A tryptophan on a strand, beside a serine-bearing loop and a helical surface with exposed glycines, marked the site in this study. The target was an Activator of Hsp90 ATPase homologue 1/2-like C-terminal domain-containing protein, and the binder was a nanobody.

Target sequence: MTDIEIDQFIAREPAAVWRALTEPELLARWWATGDIKPVVGHRFTLDMGSWGQQPCEVLEVEEGRLLSFTFAEGSLDTTITWRLEPEGAGTRLFLRHAGFAADSPALKGMGNGWPALIRRIEPALA

Starting nanobody: DVQLQESGGGLVQAGGSLRLSCAASGSTLSDYVVGWWRQAPGKEREFVARIGLDGTINLADSVKGRFTISIDSAENTLALQMNRLKPEDTAVYYCFAVLLIIYWGQGTQVTVSS

This is the structural model for those sequences.
């Protein structure tokens, strides 16, 4: 497996979770600073702090439901895909972070980090 | 979660050497971008050194030629060898590990007397 796949329930409606993934001010509360926009072909960087600025490009958007973008071109060369499904009054959020080289040291570090990071989304929407 | 603990700080005369160590638990350091920052009294944190995921080393200009950074994979520790120390190197030194989330150690004091 060279992919990370996670899903988590978030006790917020899908529209709110979508904003946390697509609005720079909200994204910065739980993950990183960057000029993200849900527009296919939009290029931006995510400020990963001491790791550095990581280039991204939006690949696919289904408003309110799916956002996919390349992550860390020239370093990891991976793709991040977020998918949202309504679940009761809340949201089931799916993450696929794919395209890691089989021997990539980042696969383990990213796999360790994603669950903790995703848990920050709900508080960031408070 | 990654937990980091620095050691090896202390008082040293100018021109001397110290070796800082950062022990990690909860994860393997080589899976992260790792390095050191420092903070002198009354100043902002200052980048010192890092090792990237591909092993690329970056050092601040102020320490190039004097400091060496390395990982001991067997011991899961990060080291900073500091040679030809100057009074302006006096600071609290913090190790870090980062990918999605940055983890910091508690810091270790280095004091360089003239």
């Amino acid at each position: 497996m060279t992919d990370i796949e996670i899903d988590q329930f978030i006790a917020r409606e899908p529209a709110a979770v979508w904003r946390a993934l697509t609005e720079p001010e909200l994204l910065a509360r739980w993950w990183a600073t960057g000029d993200i926009k849900p527009v296919v072909g939009h290029r931006f960087t995510l400020d990963m702090g001491s790791w550095g600025q990581q280039p991204c490009e939006v690949l696919e958007v289904e408003e309110g439901r799916l956002l996919s973008f390349t992550f860390a071109e020239g370093s990891l060369d991976t793709t991040i895909t977020w998918r949202l499904e309504p679940e009761g009054a809340g949201t089931r959020l799916f993450l696929r972070h794919a395209g890691f080289a089989a021997d990539s040291p980042a696969l383990k570090g990213m796999g360790n980090g994603w669950p903790a990071l995703i848990r920050r989304i709900e508080p960031a929407l408070a | 979660d990654v937990q980091l603990q620095e050691s090896g700080g202390g008082l040293v005369q100018a021109g001397g050497s110290l070796r800082l160590s950062c022990a990690a638990s909860g994860s393997t350091l080589s899976d992260y971008v790792v390095g050191w920052w420092r903070q002198a009294p009354g100043k902002e944190r200052e980048f010192v050194a890092r090792i990237g995921l591909d092993g690329t080393i970056n050092l601040a200009d102020s320490v190039k030629g004097r400091f060496t950074i390395s990982i001991d994979s067997a011991e899961n520790t990060l080291a900073l060898q500091m040679n030809r120390l100057k009074p302006e190197d006096t600071a609290v030194y913090y190790c870090f590990a980062v990918l999605l989330i940055i983890y910091w150690g508690q810091g270790t004091q280095v004091t360089v007397s003239s």

All structures and outcomes here were computed predictions, not laboratory measurements. Numbering ran sequentially along each chain, without an antibody scheme. Every mutation was made in the nanobody, on the best design so far, called the parent sequence.

## Candidate 1: F96L

After F96L, the nanobody was predicted to bind more loosely. F96, in CDR3, had packed against target S50, which leucine hardly reached, and neighboring V98 lost its contacts with target S50 and W51. The ring probably helped seat this part of the loop. The parent sequence stayed.

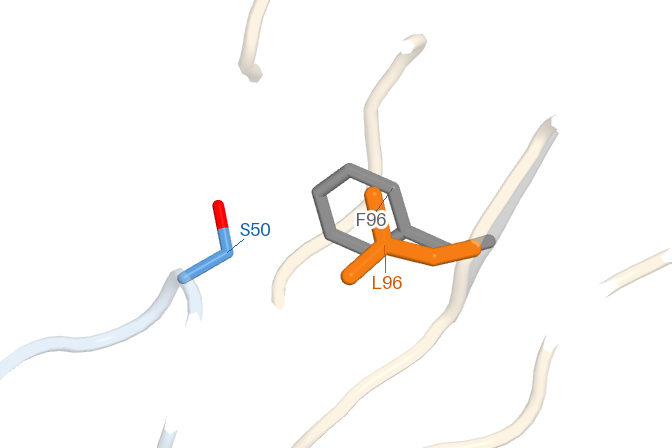
F96L beside target S50, with the old side chain gray, the new one orange and target residues blue. The close-ups each come from a single predicted structure, whose polar contacts are dashed; the description keeps to bonds found in a majority of the models.

## Candidate 2: L99W

Between the parent sequence and the L99W variant, the better predicted binder was the parent, which was kept. L99, in CDR3, had rested on target W51, A106, G109 and M110. With tryptophan there, no reliable pose emerged, suggesting too little room for a large, rigid side chain.

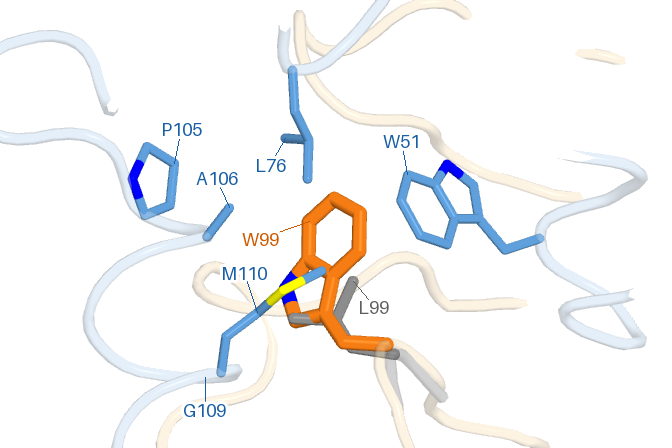
L99W with target W51, L76, P105, A106, G109 and M110.

## Candidate 3: D31Y

Under D31Y, predicted affinity rose. The CDR1 aspartate had packed against target K108; tyrosine kept that contact and added P105. An aromatic face can lie against a proline ring and the hydrocarbon stem of lysine, which may have outweighed the loss of a complementary charge. This became the parent sequence.

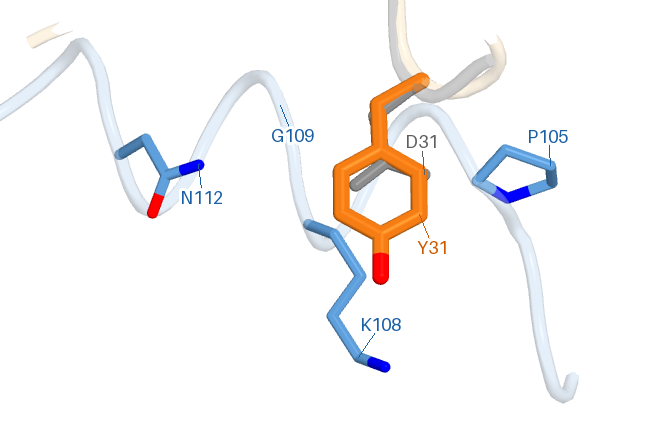
D31Y with target P105, K108, G109 and N112.

## Candidate 4: N58T

The N58T variant was compared with the parent sequence, and its predicted binding was judged equivalent. Neither side chain at this CDR2 position made a lasting contact with the target. The mutation was not retained.

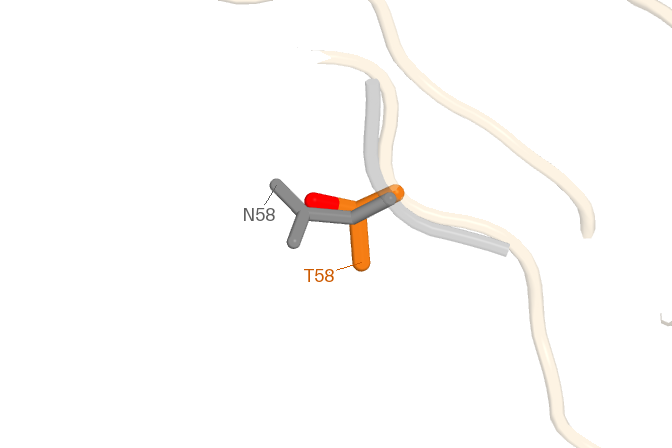
N58T, with no target residue near enough to be drawn.

## Candidate 5: L53F+I102Q

The L53F+I102Q mutations greatly helped predicted binding. In CDR2, L53 had contacted target W51 alone, whereas phenylalanine also reached L76 and A106, spanning a hydrophobic patch. In CDR3, I102 had only grazed target S50, while glutamine packed against it and hydrogen-bonded to both its side chain and backbone.

Nanobody L100 also gained a backbone hydrogen bond to target W31, and L99 lost contact with target W51. Neither mutation could be credited alone, and both entered the parent sequence.

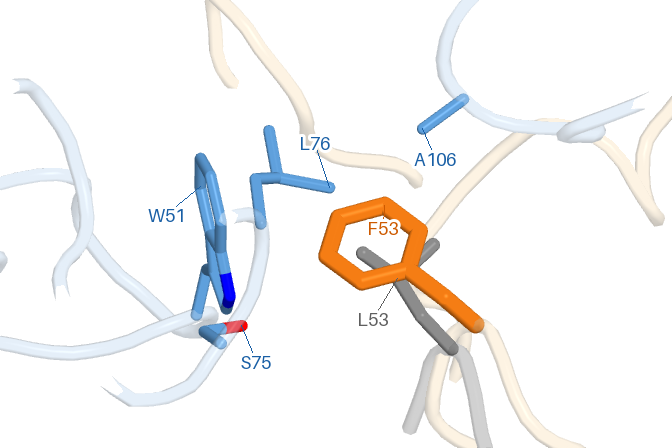
L53F with target W51, S75, L76 and A106.

## Candidate 6: F96Q+Q102A

After F96Q+Q102A, the nanobody was expected to bind far more loosely. Q96 formed the same kinds of hydrogen bond to target S50 that Q102 had made, while A102 lost steady contact. Supplying those bonds from another position evidently did not replace the combination of ring and amide. The pair was discarded.

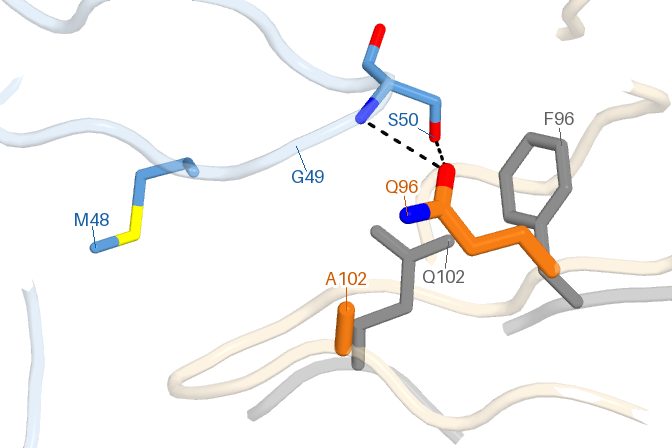
F96Q+Q102A with target M48, G49 and S50.

## Candidate 7: V98L+L99Q

Between the parent sequence and the V98L+L99Q variant, neither was the better predicted binder. At CDR3 position 98, leucine kept target W51 but lost S50. Q99 retained target G109 and M110 and exchanged A106 for G113. Position 99 apparently accepted a polar side chain, although the two mutations could have offset each other. The parent sequence stayed.

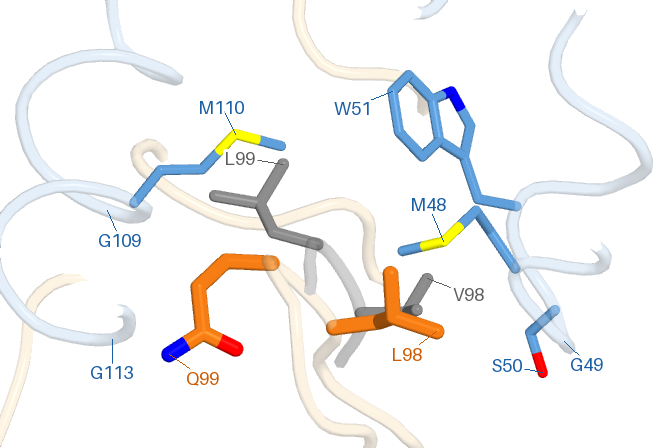
V98L+L99Q with target M48, G49, S50, W51, G109, M110 and G113.

## Candidate 8: Y31R

Under Y31R, predicted affinity fell. Arginine still packed against target K108 and G109, but it lost P105 and brought a positive charge close to that of K108. Repulsion and the missing ring were both plausible causes. Tyrosine was kept.

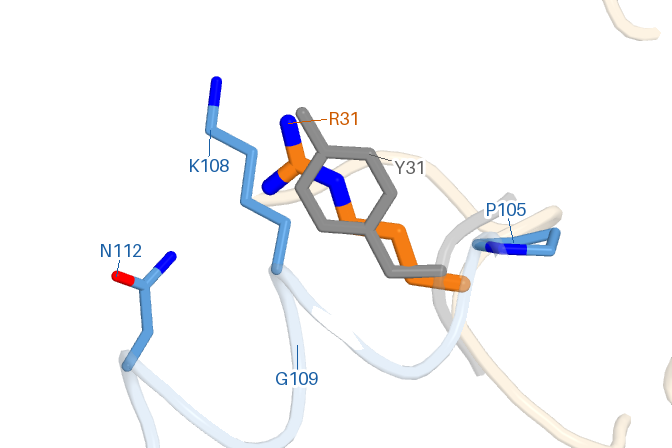
Y31R with target P105, K108, G109 and N112.

## Candidate 9: S27H

The S27H variant was set against the parent sequence, and its computed binding was about the same. In this parent, the CDR1 serine only brushed target N112, so little was lost when histidine made no steady contact. Serine remained.

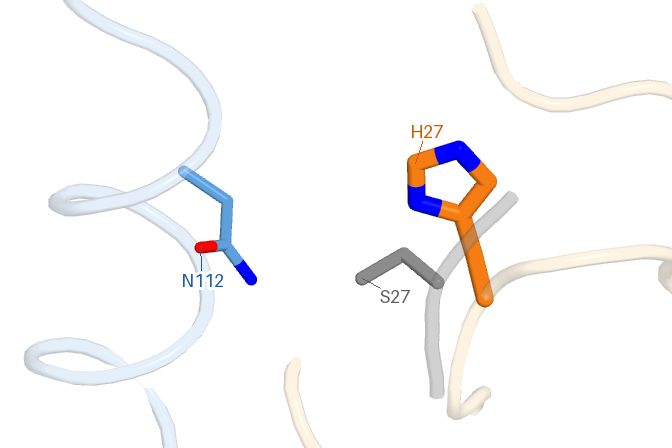
S27H beside target N112.

## Candidate 10: S27T+F96L

The S27T+F96L mutations hurt predicted binding severely. T27 lost the faint contact with target N112, L96 still packed against target S50, and nanobody L99 lost target A106. These small shifts did not explain the size of the decline. The earlier F96L result cast suspicion on removing the ring, but S27T was never tested alone. Both were rejected.

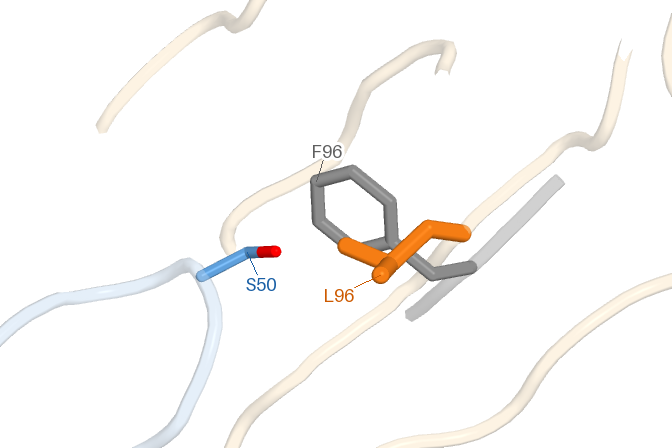
F96L beside target S50.

## Candidate 11: F53I

After F53I, the nanobody was predicted to bind as before. Isoleucine reached the same target residues as phenylalanine: W51, L76 and A106. This patch seemed to need hydrophobic coverage without requiring an aromatic ring. The parent sequence kept F53.

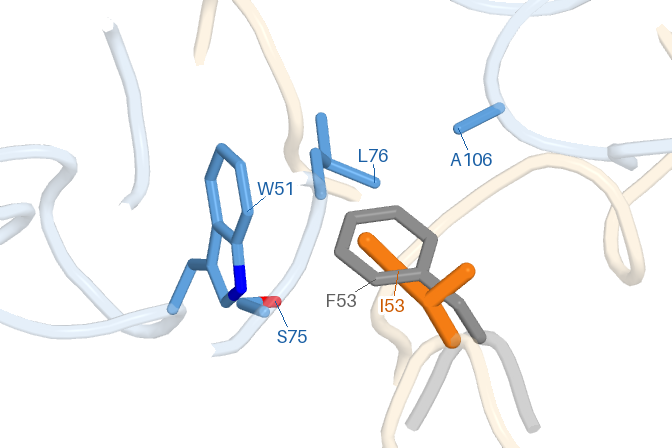
F53I with target W51, S75, L76 and A106.

## Candidate 12: F96P+L100G

Between the parent sequence and the F96P+L100G variant, the parent was by far the better predicted binder and was retained. L100, in CDR3, had packed among target W31, M110, G113, W114 and L117. Glycine left only marginal contacts and lost the backbone hydrogen bond to target W31.

P96 still touched target S50, but nanobody W37 lost its hydrogen bond to that serine. An emptied hydrophobic pocket and a backbone constrained by proline could both have contributed.

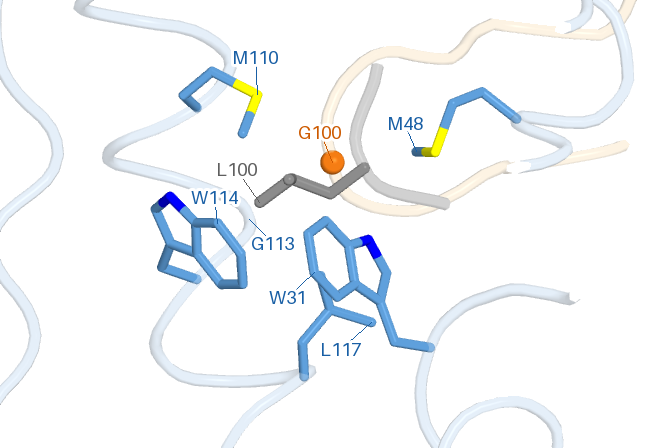
L100G with target W31, M48, M110, G113, W114 and L117.

## Candidate 13: L99A

Under L99A, predicted affinity rose. Alanine gave up target A106 but kept G109 and M110. Nanobody F53 gained target M110, and Y32 took over G109 from Y31, which also lost P105. Glycine leaves a helix surface open to close approach, so a small partner may have let the loops settle better, consistent with the L99W result. This became the parent sequence.

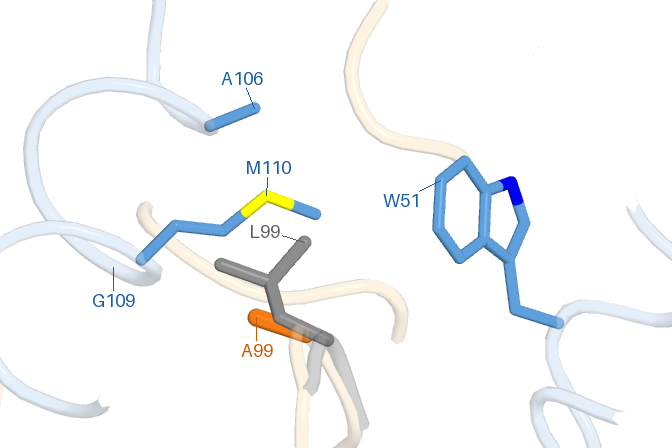
L99A with target W51, A106, G109 and M110.

## Candidate 14: S27H+L100Y

The S27H+L100Y variant was weighed against the parent sequence, and its predicted binding was judged far worse. H27 lost the hydrogen bond that serine made to target N112 in this parent. Y100 formed a backbone hydrogen bond to target W31 and kept G113 and L117, but no longer packed against W31, M110 or W114. Nanobody I101 also lost target R120.

Tyrosine probably fitted the pocket poorly, although S27H had been neutral only in a parent lacking the N112 bond. Neither mutation was kept.

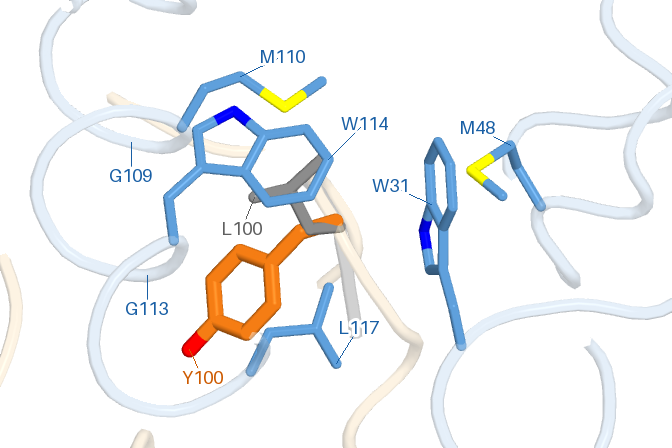
L100Y with target W31, M48, G109, M110, G113, W114 and L117.

## Candidate 15: S30G

The S30G mutation was neutral for predicted binding. Serine and glycine alike only skimmed target P105, suggesting that this CDR1 side chain contributed little. The parent sequence was unchanged.

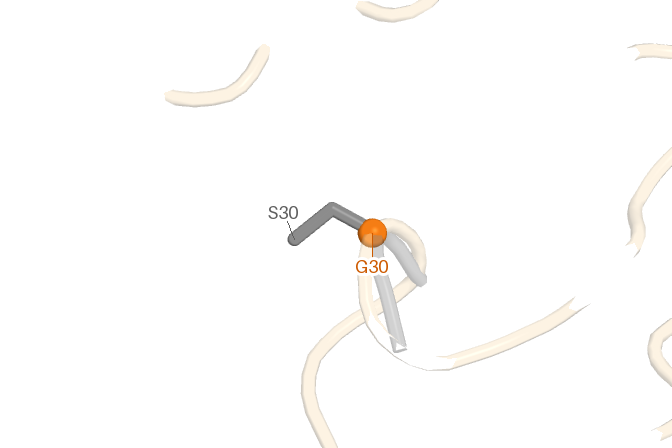
S30G, with no target residue near enough to be drawn.

## Candidate 16: Y32R

After Y32R, the nanobody was expected to bind much as before. The CDR1 tyrosine had packed against target G109, whereas arginine only grazed G109 and N112. Nanobody S27 lost its bond to target N112 and A99 lost G109, while Y31 regained P105. These peripheral contacts appeared adaptable. The mutation was not adopted.

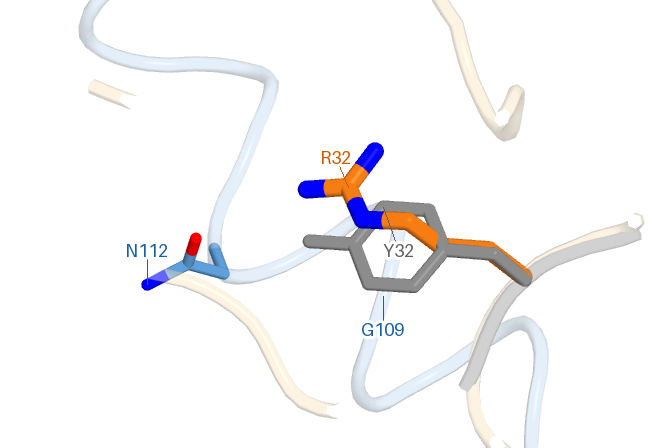
Y32R with target G109 and N112.

## What the target wanted

The best design was candidate 13, carrying D31Y+L53F+L99A+I102Q. Its interface was modelled with confidence, and it was predicted to bind far better than the starting nanobody.

Final sequence: DVQLQESGGGLVQAGGSLRLSCAASGSTLSYYVVGWWRQAPGKEREFVARIGFDGTINLADSVKGRFTISIDSAENTLALQMNRLKPEDTAVYYCFAVALIQYWGQGTQVTVSS

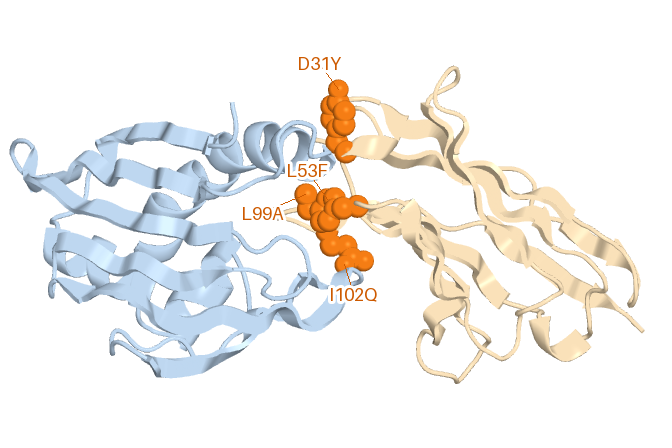
The final complex, with the target pale blue, the nanobody pale orange and side chains differing from the start as orange spheres.

The predictions favored a hydrophobic center with a small residue beside it. Nanobody L100 occupied the pocket formed by target W31, M110, G113, W114 and L117, while I101 covered L117 and R120. Alanine suited position 99, against target G109 and M110. Either phenylalanine or isoleucine served at position 53, over target W51, L76 and A106.

Around target S50, the predictions favored F96 for packing and Q102 for hydrogen bonding, alongside bonds from nanobody W37 and R50. Tyrosine was preferred at position 31, against target K108, while nanobody positions 30, 32 and 58 tolerated the mutations tried.

The predictions argued against tryptophan at position 99, a positive charge facing target K108, and removal of the F96 ring. They also discouraged replacing L100 or Q102, although that evidence came only from paired mutations.